# Designing a minibinder for a bacterial NUDIX hydrolase

How can a small protein cover a surface where clustered glutamates lie beside nonpolar side chains and exposed backbone? Displacing water from charged groups costs energy, which new interactions must repay. That is the problem this bacterial NUDIX hydrolase poses for a 93-residue minibinder.

Target sequence: MHDYPYHIVAVMGVVTNSEGRILLVKTERRGWEPLGGQVEAGENLIEALQREILEESGCTVTVDKLVGVYSNPAPPPKLIFAFSCSHAAGEPQPSHETSDAGWFTPEEALQMVVHQPQHVRLRDVLSHNESIIYRSYTTNPYQVLYEKRF

Starting binder: SLLKEMARAFLRFAEEYLESGAFANASAEKVLSRIMRRVAKAFIGPFGESDDPELEREYSKFKKAYHALKEELRNSGLSPEEAAIEAARRLAE

The predicted pose of the binder on its target:
């Protein structure tokens, strides 16, 4: 029906609790990863991120800052927005989508998230200052095509 | 095969939504779209990225076959949810 070009639009959240620990979830296929997912029609990016975090972990959060915008133009093209988030309520629980969930130090989290695009985005959020990162990249292999801070 | 595993995952997610009454509270196409995104999340990942090009190709094949079968079944008179579930059942076989 539609002939419009598709992009996958997704959101990623790095959730920090009051002790400075990072929320991660575990999946059977990919291991430990930050929380997030694809944006659905009818929700904005913040709504999508809060929904995904709740579904994956049982936690509610406040979304604090936009840290980066990541563009992979190769098919299927992807546009990913990464945010810093603060834990608000709920204890991390596994879900139908995740086999485990928990709090880790930033150092542990960086060791545990091994998928390179996710690892780099996690590092960006953990080292975030005032600027917003724009990065265009490929996978298979991972390569940075363009990067600029705004 | 990976395609059959994806079809089985689709059926599992569809069953969850049927049991929760989700199809009664939203358009069937919106719910079905969400189920497909959960399949993508389970196999490709939450950000639509995989280090495995074969997995991406198999997911694309699954989507194409699913939509073609669903269209045929819709044209034969099945509701959107009935057509989707039957399409996934055939692909899981």
């Amino acid at each position: 029906m539609h002939d419009y070009p598709y992009h996958i639009v997704a959101v990623m959240g790095v959730v920090t609790n009051s002790e400075g620990r990072i929320l991660l979830v575990k999946t059977e296929r990919r291991g430990w990863e930050p929380l997030g997912g694809q944006v659905e029609a009818g929700e904005n990016l913040i709504e999508a991120l809060q929904r995904e975090i709740l579904e994956e972990s049982g936690c509610t959060v406040t979304v604090d800052k936009l840290v980066g915008v990541y563009s992979n133009p190769a098919p299927p093209p992807k546009l990913i927005f990464a945010f810093s988030c603060s834990h608000a309520a709920g204890e991390p629980q596994p879900s139908h989508e995740t086999s485990d969930a928990g709090w880790f130090t930033p150092e542990e989290a960086l060791q545990m998230v091994v998928h390179q695009p996710q690892h780099v985005r996690l590092r960006d959020v953990l080292s975030h200052n005032e600027s917003i990162i724009y990065r265009s990249y490929t996978t298979n292999p991972y390569q940075v095509l363009y990067e600029k801070r705004f | 095969s990976l395609l059959k595993e994806m079809a089985r995952a689709f059926l599992r997610f569809a069953e969850e939504y049927l049991e929760s009454g989700a199809f009664a509270n939203a358009s069937a196409e919106k719910v079905l779209s969400r189920i497909m995104r959960r399949v993508a999340k389970a196999f490709i990942g939450p950000f639509g990225e995989s280090d495995d090009p074969e997995l991406e190709r198999e997911y694309s094949k699954f989507k194409k076959a699913y939509h073609a079968l669903k269209e045929e079944l819709r044209n034969s008179g099945l509701s959107p949810e009935e057509a989707a579930i039957e399409a996934a059942r055939r692909l899981a076989e």

All structures and outcomes here are computed, and none has been checked by experiment. Each round is compared with the working design, the best one so far.

## Round 1: K41R

Problem: What happens when arginine replaces lysine in the binder's helix 2?

Solution: K41R is predicted to be beneficial and enters the working design. Lysine forms salt bridges with target E52, E56 and E97. Arginine bridges to E33 and E56, packs against T27 and keeps a hydrogen bond to the G36 backbone. Binder R34 meanwhile trades target E40 for E97, so the gain may come from rearranged charge pairs.

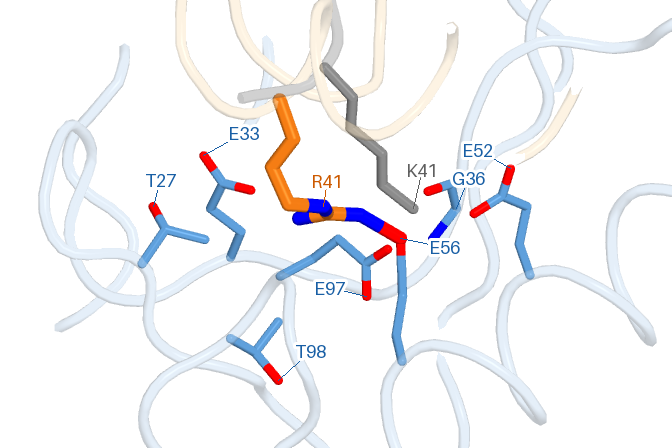
K41R near target E33, E52, E56 and E97, with the old side chain gray, the new one orange and target residues blue. Each close-up shows one of several predicted models, with close polar atoms joined by dashes; the text follows the consensus of the predictions, so the two can differ.

## Round 2: R41A

Problem: How does alanine fare at the same position?

Solution: The prediction for R41A is beneficial, and it is carried forward. Alanine gives up the salt bridges and the backbone hydrogen bond, retaining only packing on target E97. The contacts do not explain the gain, but it suggests that a charge here is dispensable.

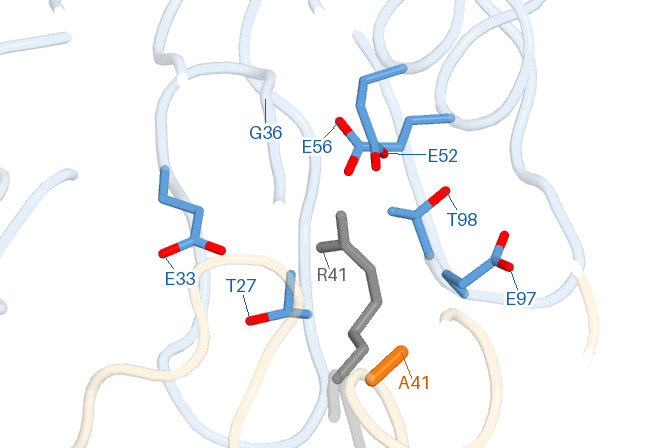
R41A beside target T27, E33, E56 and E97.

## Round 3: K30R, A41K, K63L

Problem: What follows from changing two residues in helix 2 and one in helix 3?

Solution: Together, K30R, A41K and K63L are predicted to be beneficial, and all join the working design. Binder K30 has no stable partner, whereas R30 forms salt bridges with target E40 and E43. K41 recovers its bridges to E52, E56 and E97. Position 63 exchanges contacts with target Y6 and Q38 for nonpolar packing on I8 and P76. Each change looks chemically suitable, but none can be credited alone.

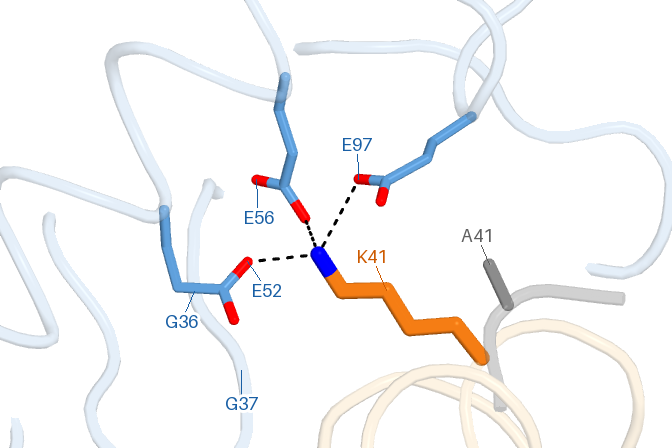
A41K among target E52, E56 and E97.

## Round 4: E29I, K41R, F47Y, G48F

Problem: What is the effect of changing helix 2 and the following loop together?

Solution: This set is predicted to be strongly deleterious and is dropped. Binder I29 finds no steady partner, and R41 keeps lysine's salt bridges. Y47 preserves phenylalanine's packing and adds a hydrogen bond to the target L35 backbone, while F48 settles against I8, Q38 and K78. However, binder R30 loses target E40 and E43. The added bulk may shift the binder, though no single cause is isolated.

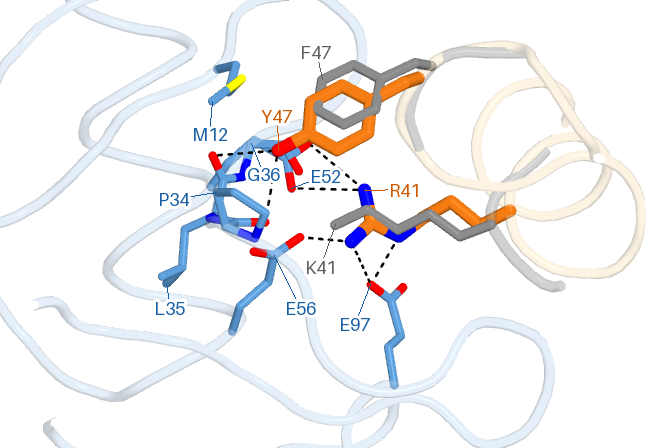
F47Y and K41R with target M12, L35, G36, E52, E56 and E97.

## Round 5: E71H

Problem: Does histidine in place of a helix 3 glutamate make a difference?

Solution: E71H is predicted to be neutral, so the working design stands. Glutamate lies near the like-charged target D3, while histidine only grazes M1. Removing that possible repulsion apparently counts for little by itself.

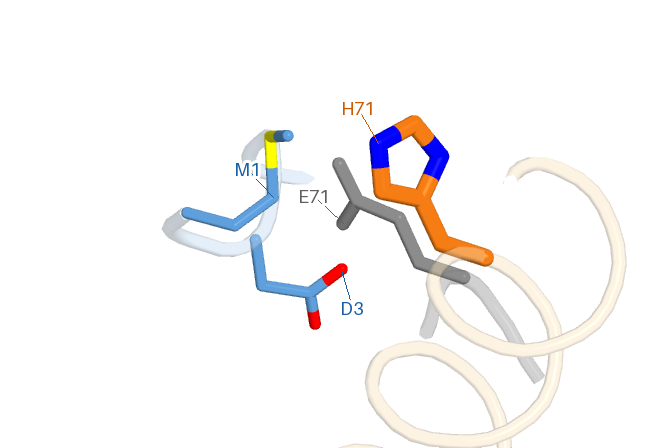
E71H near target M1 and D3.

## Round 6: Y59W

Problem: How does exchanging one aromatic residue for another affect helix 3?

Solution: A strongly deleterious effect is predicted for Y59W, which is set aside. Tyrosine packs on target I8 and P76 and hydrogen-bonds to Q38. Tryptophan holds no lasting contact, and binder R30 loses its salt bridges too. The larger ring, which lacks the hydroxyl, probably fits this spot poorly.

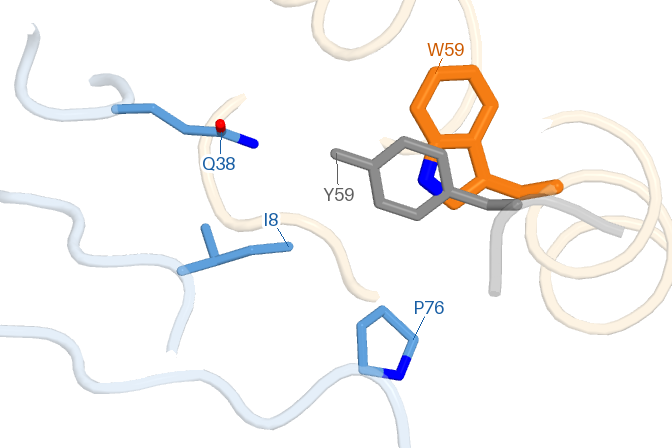
Y59W with target I8, Q38 and P76.

## Round 7: S60V

Problem: What does valine do in place of the neighboring serine?

Solution: S60V is predicted to be highly deleterious and is not kept. Both residues pack on target P75 and P76, so local contacts offer little explanation, but binder R30 again separates from E40 and E43. Valine's branched side chain may be too wide against the prolines, displacing the binder.

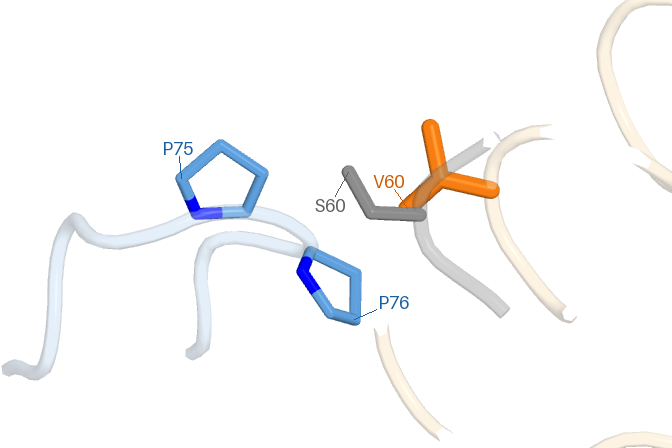
S60V against target P75 and P76.

## Round 8: R30K, S60V, A92L

Problem: What happens when that valine accompanies substitutions in helices 2 and 4?

Solution: The combination is predicted to be strongly deleterious, leaving the working design as it is. Lysine at binder position 30 loses arginine's bridges to target E40 and E43. V60 packs only on P76, and position 92 has no steady target contact either way. Since S60V alone is predicted to be damaging, R30K cannot be assigned the blame.

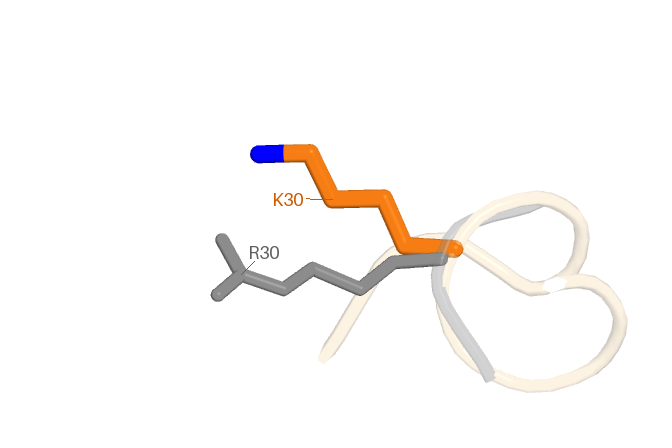
R30K, with the old binder overlaid on the new pose and no target residue close enough to draw.

## Round 9: A42E

Problem: How does an added negative charge in helix 2 fare?

Solution: The predicted effect of A42E is neutral, and alanine stays. Both residues hydrogen-bond to target R29 through their own backbone, which probably makes side-chain identity less important. The glutamate gains no salt bridge.

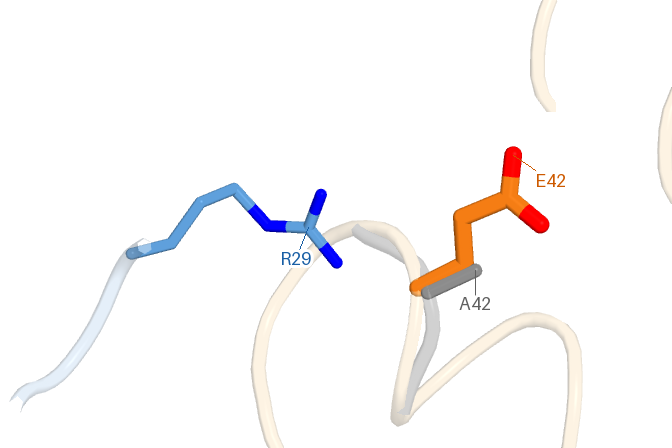
A42E beside target R29.

## Round 10: R37D, I44W, D52T, S60Y

Problem: What comes of a charge reversal, two aromatic residues and a loop threonine?

Solution: These substitutions are predicted to be severely deleterious and are discarded. Binder R37 forms salt bridges with target E40, E52 and E55, whereas D37 puts a negative charge near E52. W44 only brushes the target, and T52 has no steady contact. Y60 reaches target Y6 and P77 as well as P75 and P76, but binder R30 loses its bridges. Repulsion and crowding are both plausible causes.

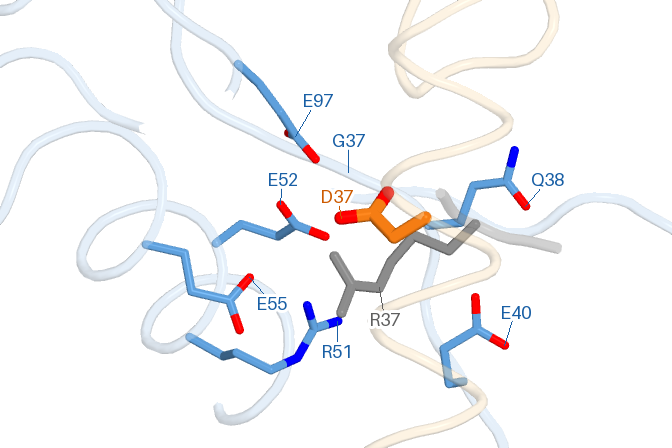
R37D near target E40, R51, E52 and E55.

## Round 11: I44V, S60A, A68S

Problem: What do modest size and polarity changes in helices 2 and 3 achieve?

Solution: Jointly they are predicted to be neutral and are not adopted in this round. V44, like isoleucine, just grazes target R30. A60 retains the packing on P75 and P76, and S68 lightly touches M1. Alanine's tolerance fits the idea that position 60 has little spare room.

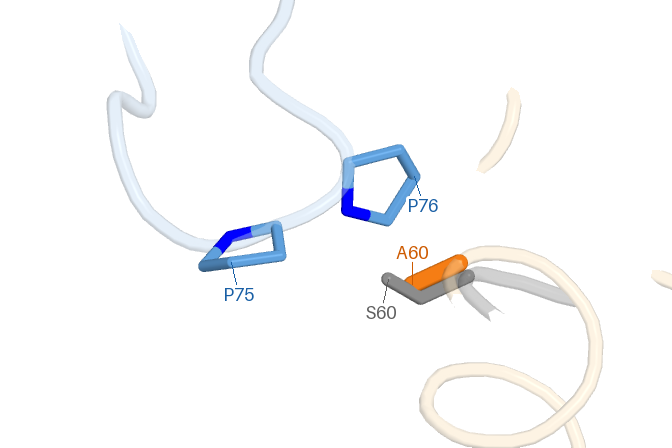
S60A beside target P75 and P76.

## Round 12: R37A, K41H, G45L, P53V

Problem: How does the binder respond to replacing two basic residues, a glycine and a proline?

Solution: The prediction is strongly deleterious, and the set is rejected. A37 and H41 lose the salt bridges to the target's glutamate cluster, keeping only packing on Q38 and E97, respectively. L45 skims Q38, and V53 packs on N140 as proline does. Binder P46 also loses its backbone hydrogen bond with target Q38. Lost charge pairing could contribute, as could a loop distorted by replacing flexible glycine.

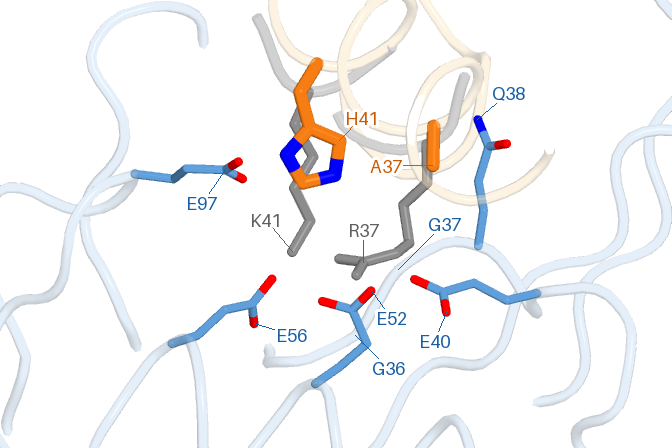
R37A and K41H with target Q38, E40, E52, E56 and E97.

## Round 13: R37A, P46K, F47G

Problem: What if R37A comes with two loop substitutions instead?

Solution: This combination is predicted to be neutral, and the working design is unchanged. A37 again loses arginine's bridges, and G47 gives up phenylalanine's packing on target M12, G36, I80 and Q118. K46, however, forms salt bridges with target E33 and E56 and a hydrogen bond to the P34 backbone. These may offset the losses; neither R37 nor F47 appears indispensable in this setting.

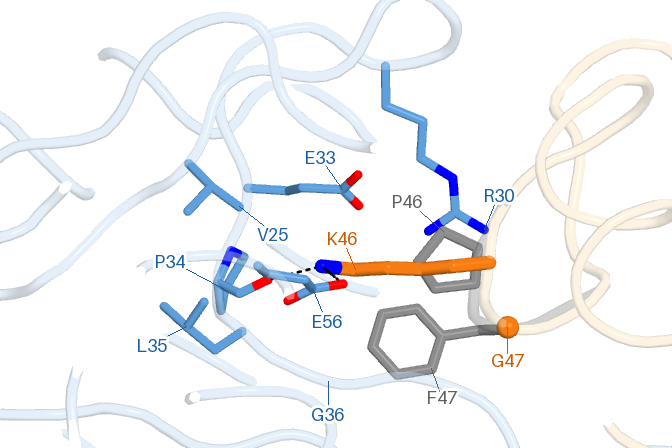
P46K and F47G near target E33, P34, G36 and E56.

## Round 14: R34W, F47T, L63F

Problem: What results from redistributing aromatic side chains across the binder?

Solution: The trio is predicted to be highly deleterious and goes no further. W34 still packs on target E40 but cannot form arginine's salt bridge. T47 touches A10 and I80, losing M12, G36 and Q118, while F63 leaves I8 and P76 for Y6. Binder R30 also loses its bridges. The damage may be spread across these sites.

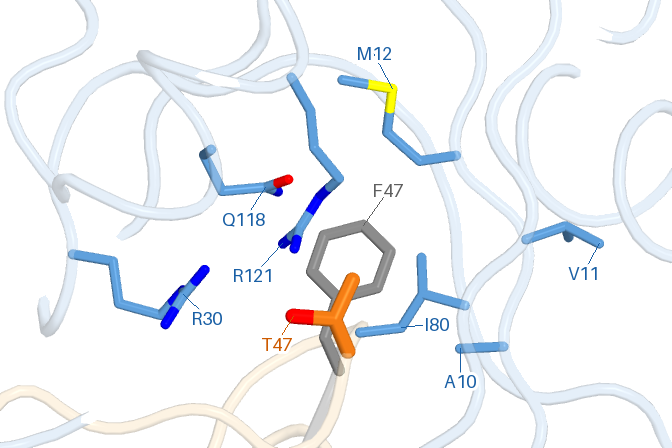
F47T near target A10, M12, I80 and Q118.

## Round 15: I44V, S60A, A68S, E71H

Problem: What happens when the substitutions of rounds 5 and 11 are combined?

Solution: Together they are predicted to be beneficial, and all are carried forward. V44 and A60 keep much the same contacts as their predecessors. S68 now packs on target M1 and hydrogen-bonds to the backbone of H2 and Y4. H71 packs on Y4, and binder K64 gains a salt bridge with D3. Since each part is neutral separately, removing the glutamate may let the target's N-terminus approach the new serine.

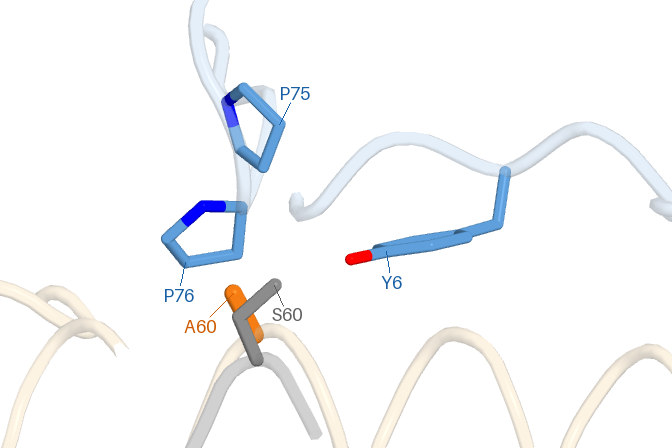
S60A with target Y6, P75 and P76.

## The resulting design

The round 15 design is the best overall, with a large predicted improvement over the start and a confidently modelled interface. It carries K30R, I44V, S60A, K63L, A68S and E71H, with position 41 back at lysine.

Final binder: SLLKEMARAFLRFAEEYLESGAFANASAERVLSRIMRRVAKAFVGPFGESDDPELEREYAKFLKAYHSLKHELRNSGLSPEEAAIEAARRLAE

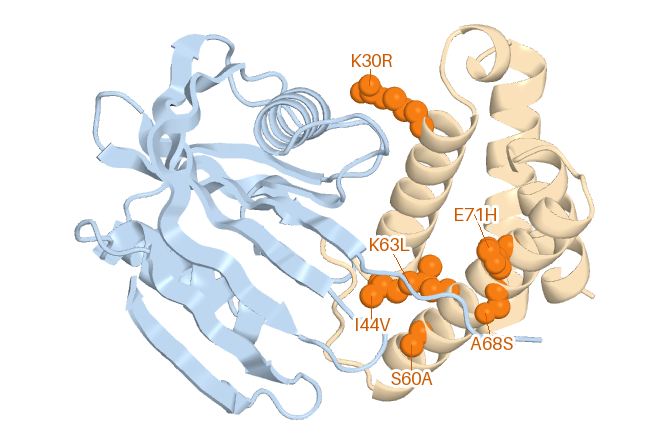
The whole final complex, with the target pale blue, the binder pale orange and side chains that differ from the start as orange spheres.

## What does this target want from a binder?

The predictions favor a positive helix 2 face, with binder R30, R34 and R37 meeting target E40, E43, E52 and E55. Loss of R30's bridges accompanies many deleterious rounds, although it may be a symptom of displacement. Position 41 is less demanding: lysine, arginine and alanine each appear in an improved design.

In the modelled loop, binder F47 covers target M12 and I80, and E49 pairs with R121 and Y137. Removing F47's ring is tolerated in the one variant that also brings K46.

Along helix 3, the predictions favor tyrosine at 59, small serine or alanine at 60, and leucine at 63, though leucine is never tested alone. S68 and H71, introduced in combination, engage the target's N-terminus.

The predictions argue against tryptophan at 59 and valine at 60. Less certainly, because they come with other substitutions, they discourage tyrosine at 60, an acid at 37 and bulk at the loop glycines 45 and 48.